# Tuning a minibinder against a SET domain methyltransferase

The target was a SET domain-containing protein-lysine N-methyltransferase from Hyphomicrobiales.

Target sequence: MLLVDTYLDKSRIQGMGVFAKHAISKGALVWRLDERFDRLIEVGVYESMAGPVKNYLDRYCYPRRSDPRFIVFEADDARYMNHAEEPNFGFLSENEAVALRDIAAGEELTCDYNIFFEDGFEFLGDR

Starting binder: SREKERQLAVWRKRVRKFKKKFKKFRAHPPKSPEARERAARPLIREFNGLVLMYYDITGIGLAEEYKYVRRLLFRR

Structure prediction before any mutation:
């Protein structure tokens, strides 16, 4: 769940994006997994699904890093957050993110969740 | 253990097969958005199975590798 006020709007990056409603200070906690609302879906349940619901999960869900027997579905607008190479959101863990810099009101919120593994796919067996 | 080594060898073989499909998709992605999503779904589902298999063998979650693959398949 996003811990700051946001809105959805057309993105310069791709499709819809998540935007800061108010200024956010560097180091502020801006996202946290909230098991009251965010879903940890057992992979067996996901595998048994079909049709548009499963297609939607294929697009937005990801395996939990600590236990990929669960997939994570983010219940709020966080699931629409776009990727950028110079992001303003940074993950402290699989469960928490902070602002990497001061973020102005109206700025698009972005993350880089793939930076460590761009070529790492070839090295999956080496891990 | 020897059992884990055998399982890893099976897993590596499946990853090599997946990598060929994935590289082919990246080199020649379907032209329409709808055709791209239809081709992407079986690939991301196959990779989810490889993530689970690796976790079962090693206890290591490949969540970032999954997010990388998903980003390149669906291209939002």

All structures and binding effects described here came from computational prediction, with no laboratory measurement behind them.

## Helix 3 and the tail

Step 1 made the substitution K67I in binder helix 3, where the lysine had rested against target Y62 and Y113. The prediction was that it greatly weakened binding. The variant could not be placed reliably on the target, perhaps because a short, branched side chain could not lie along those rings as a flexible lysine did.

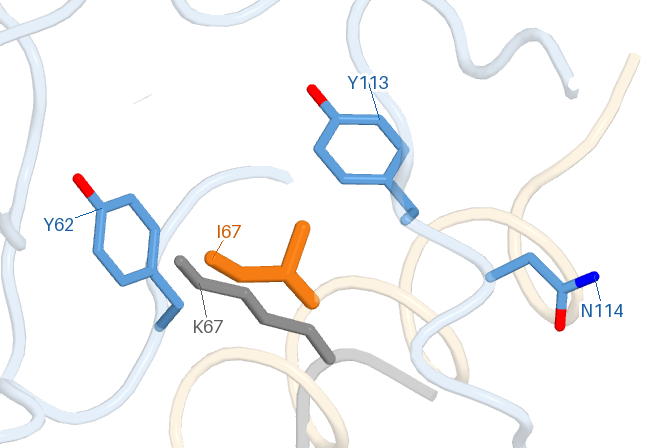
K67I beside target Y62, Y113 and N114, with the old side chain in gray, the new one in orange and target residues in blue. In every panel, a dashed line is a polar contact in that particular model; the text follows the consensus of the predictions, so the two can differ.

Step 2 tried F74Y in the binder's tail, where the phenylalanine had touched target D58. The verdict was a much worse predicted binder, with no dependable binding arrangement. The added hydroxyl may have been hard to accommodate beside the aspartate.

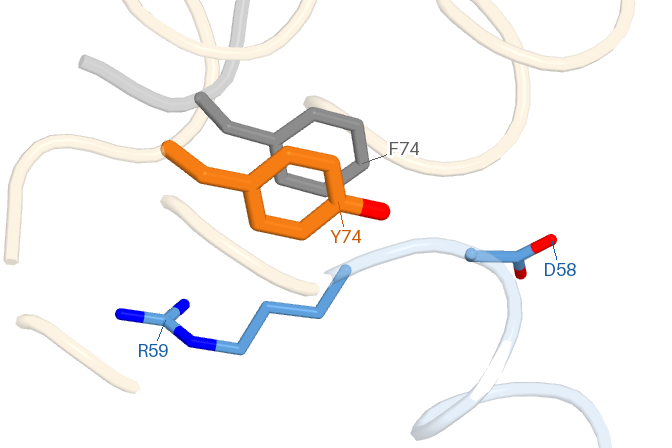
F74Y with target D58 and R59.

Step 3 introduced E64N in helix 3, replacing a glutamate that lay against target F117. This variant was predicted to bind more weakly than its parent, still the starting design. The asparagine met target Y113 instead, and binder A63 lost contact with target P63, suggesting that the shorter side chain altered how this end of the helix sat.

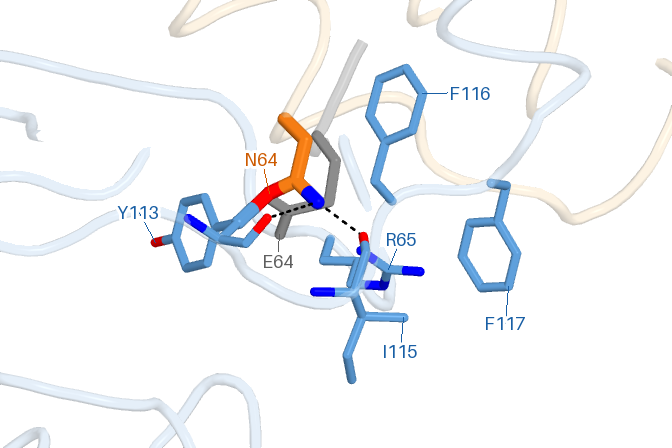
E64N near target R65, Y113, F116 and F117.

## Contacts across the three helices

Step 4 combined K19F in helix 1 with R41D in helix 2. The lysine had only grazed target E122 and F123, while the arginine had hydrogen-bonded to target N55. With both changes, the binder ranked far below the parent in predicted binding. No convincing complex emerged. An aspartate near target D58 could have been repelled, but neither substitution was tested alone.

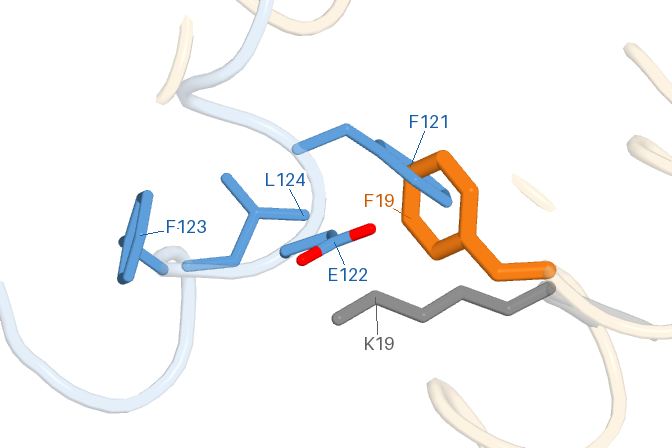
K19F overlaid on the parent's pose, with target F121, E122, F123 and L124.

Step 5 made Y55V in helix 2, where the tyrosine had covered the target loop residues D67, P68 and R69. Predicted binding fell sharply, and the binder's position became uncertain. Valine probably lacked the reach and flat surface to span that loop.

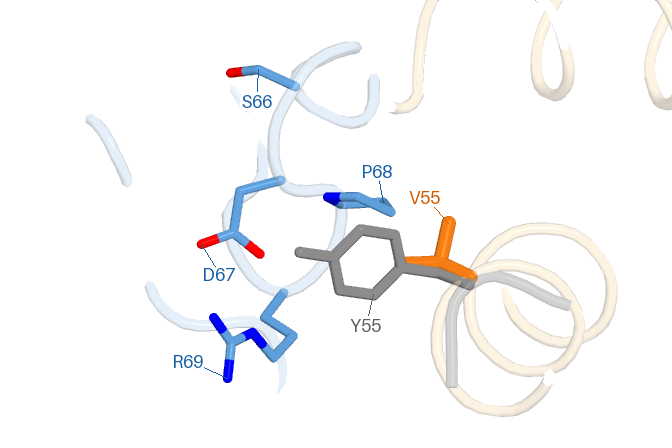
Y55V overlaid on the parent's pose, beside target S66, D67, P68 and R69.

In step 6, Y68A removed a helix 3 ring that had leaned on target F117. Binding was expected to be much weaker. There was no trustworthy complex to inspect, but a lone methyl group presumably left a gap where the rings had met.

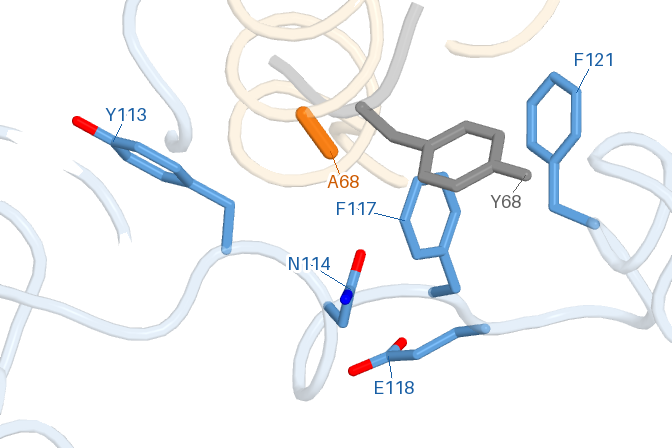
Y68A among target Y113, N114, F117 and F121.

Step 7 tested K19L, changing the helix 1 lysine at the fringe of target E122 and F123. This was predicted to be a better binder, and it became the parent. The leucine itself only brushed target F123. Farther away, binder R70 gained contact with target Y60, and binder R76 formed hydrogen bonds to the backbone of target G15 and M81. Leucine may have helped indirectly by settling the helical bundle, since its own contact explained little.

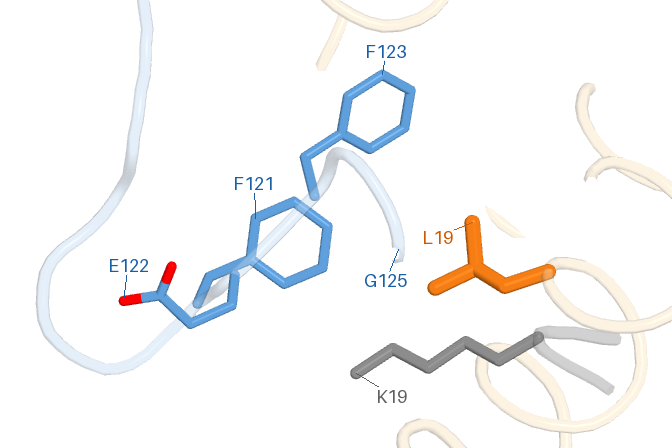
K19L near target F121, E122, F123 and G125.

## The tail and the face of helix 3

Step 8 paired K67F with R76F. The lysine had lain against target Y62 and Y113, and the tail arginine had touched target Y60 and hydrogen-bonded to the backbone of target G15, R79 and M81. The variant was expected to bind far worse, and no clear docking arrangement appeared. Phenylalanine could not supply arginine's side-chain hydrogen bonds, though K67I had already suggested that losing the lysine might be damaging enough.

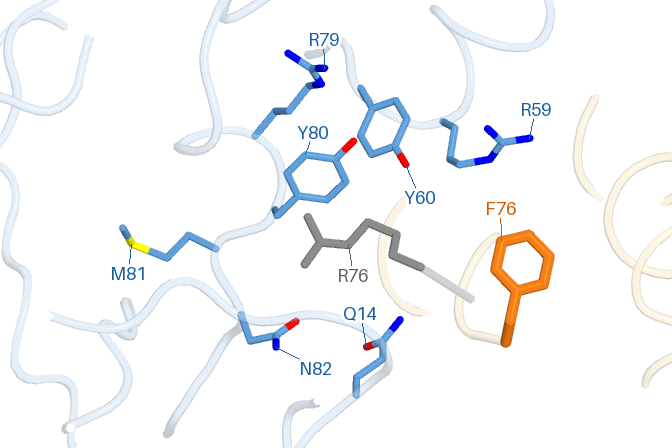
R76F overlaid on the parent's pose, near target Y60, R79, Y80 and M81.

Step 9 brought together E65H and Y68A. In this parent, the glutamate had contacted target F116 and F123, and the tyrosine had contacted target N114 and L124. The prediction put this variant far behind the parent, and its placement was unresolved. Losing the tyrosine ring could have accounted for that, as in step 6, so the histidine's effect remained unknown.

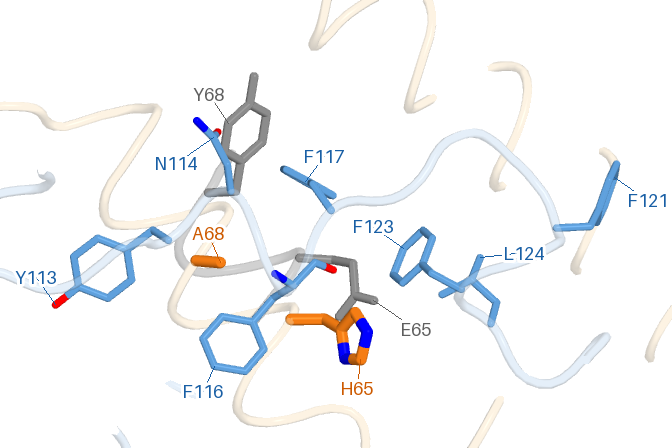
E65H and Y68A with target N114, F116, F117, F123 and L124.

## Along helix 2

In step 10, E37D shortened a side chain that had touched target R59 and formed a salt bridge with it. Computed binding showed essentially no change, and the parent kept its glutamate. Aspartate preserved the salt bridge while a few contacts came and went elsewhere, suggesting that either length of acid could serve.

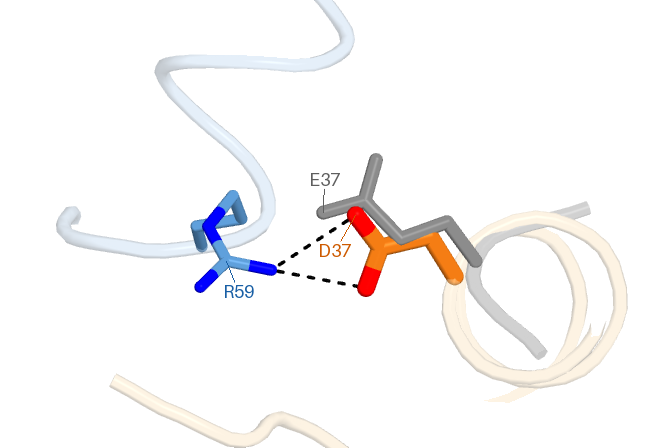
E37D opposite target R59.

Step 11 made Y55G, removing the ring that sat on target D67 and P68. The prediction was much weaker binding, with no well-defined complex. As with valine, the target loop presumably lost its cover, and glycine may also have loosened the helix.

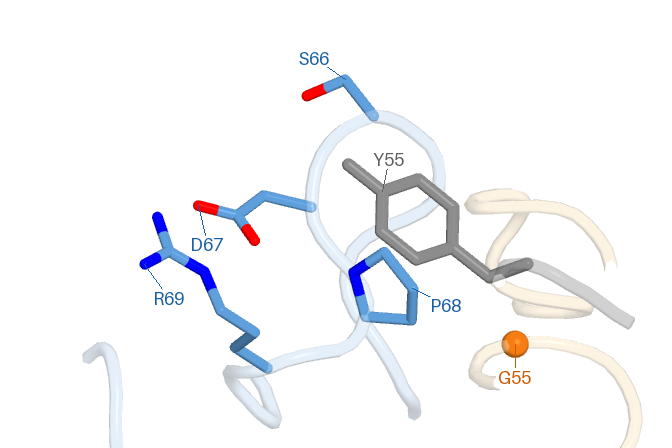
Y55G beside target S66, D67, P68 and R69.

Step 12 tried R41H, at the arginine that had touched and hydrogen-bonded to target N55. The result was a better predicted binder, so R41H joined K19L in the parent. Histidine stayed against target N55 and also met target D58, to which it now hydrogen-bonded. Its compact polar ring may have suited these residues, a helical turn apart, better than a long, mobile arginine.

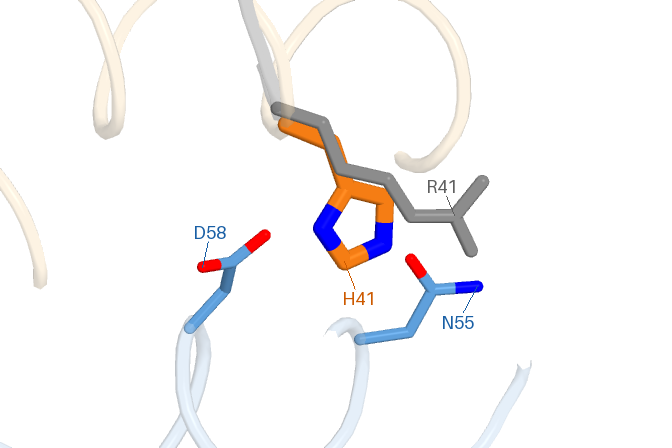
R41H with target N55 and D58.

## Around the target's Y62 and P63 loop

Step 13 introduced Y66I in helix 3, where the tyrosine had nestled against target Y62 and P63. The variant was predicted to bind far less well. Isoleucine kept both partners, but binder L52 lost touch with target P68. The contacts hardly explained so large a drop, although the ring may have helped hold helices 2 and 3 in register.

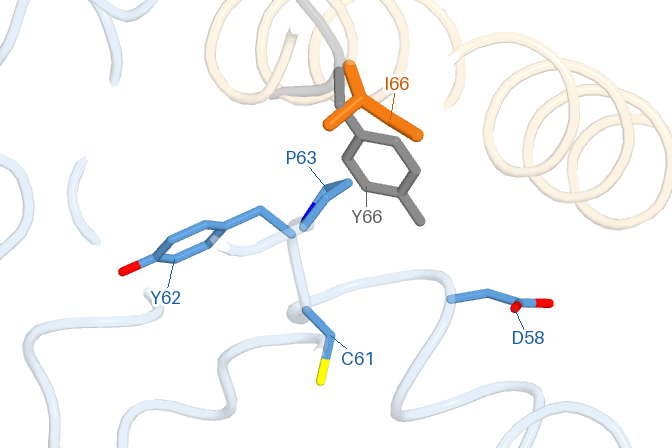
Y66I near target D58, C61, Y62 and P63.

Step 14 combined R12M and E64I. The helix 1 arginine had made no consistent target contact, and the glutamate had rested on target F116. With these substitutions, the binder ranked far beneath the parent in computed binding. Methionine reached target F123 and isoleucine met target R65, but the binder shifted, separating its L52 from target P68 and its A63 from target R65. The new contacts may have come at the expense of the overall fit, though the effects of the two substitutions could not be told apart.

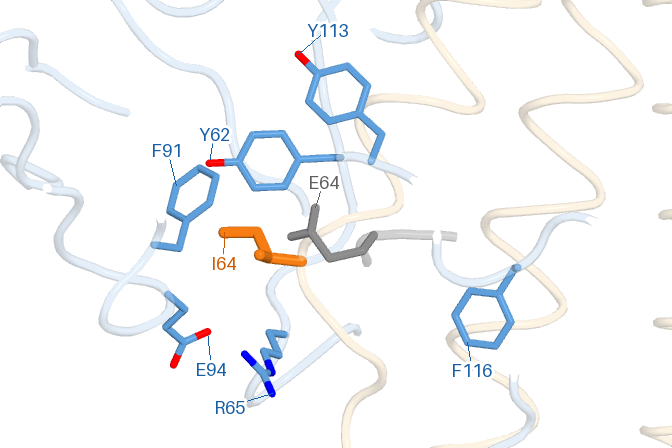
E64I among target Y62, R65, Y113 and F116.

## The target's Y46 patch and Q14 loop

Step 15 made N48L and R71F. The helix 2 asparagine had scarcely reached target V43 and Y46, while the helix 3 arginine had lain against target H83 and Y113. Predicted binding increased, and both substitutions were carried forward.

Leucine settled against target Y46 and P63, a plausible home for a nonpolar side chain. Phenylalanine contacted target I13, Q14, N82 and H83, and its backbone hydrogen-bonded to that Q14. Binder F22 also gained target F117, and binder Y68 gained target H83 and Y113. Closer packing probably helped, but the two contributions could not be separated.

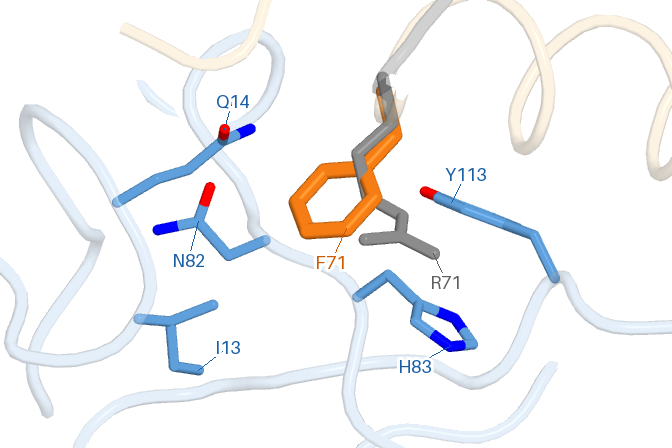
R71F with target I13, Q14, N82, H83 and Y113.

Step 16 tested F71N, replacing the ring that touched target I13, Q14, N82 and H83. The prediction left binding about unchanged, and the parent kept phenylalanine. Asparagine retained only the backbone hydrogen bond to target Q14, and binder F22 lost target F117. Meanwhile, binder Y55 hydrogen-bonded to the backbone of target S66, and binder R76 reached target Y80. Either the ring contributed little or these gains offset its loss.

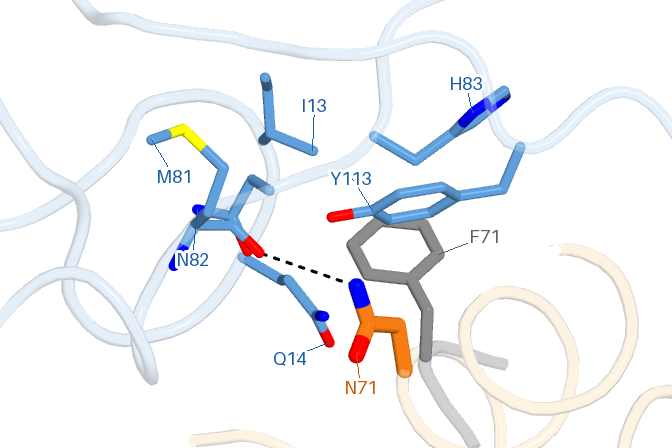
F71N near target I13, Q14, N82 and H83.

## The whole interface

The best design in the series carried K19L, R41H, N48L and R71F, and was predicted to bind far better than the start.

Final binder: SREKERQLAVWRKRVRKFLKKFKKFRAHPPKSPEARERAAHPLIREFLGLVLMYYDITGIGLAEEYKYVRFLLFRR

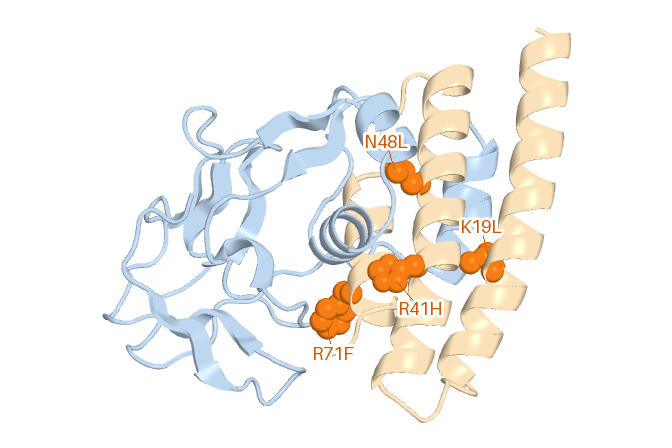
The final complex, with the target in pale blue, the binder in pale orange and side chains that differ from the start as orange spheres.

The predictions favored tyrosines at binder positions 55, 66 and 68, the first two covering the target loop from Y62 to P68 and the third lying near target Y113 and F117. They also favored lysine at 67, against target Y62 and Y113, and phenylalanine over tyrosine at 74. Facing the target's polar N55, D58 and R59, histidine was preferred at binder position 41, and either acid served at 37. Leucine was favored at 19 and, alongside the change at 71, at 48. Position 71 accepted phenylalanine or asparagine, both keeping a backbone hydrogen bond to target Q14.

The changes to avoid, by these predictions, were trading those tyrosines for smaller side chains, making binder K67 hydrophobic and swapping binder E64 for asparagine. Added hydrophobic surface was no general remedy, and appeared useful only where the binder kept its seat on the target.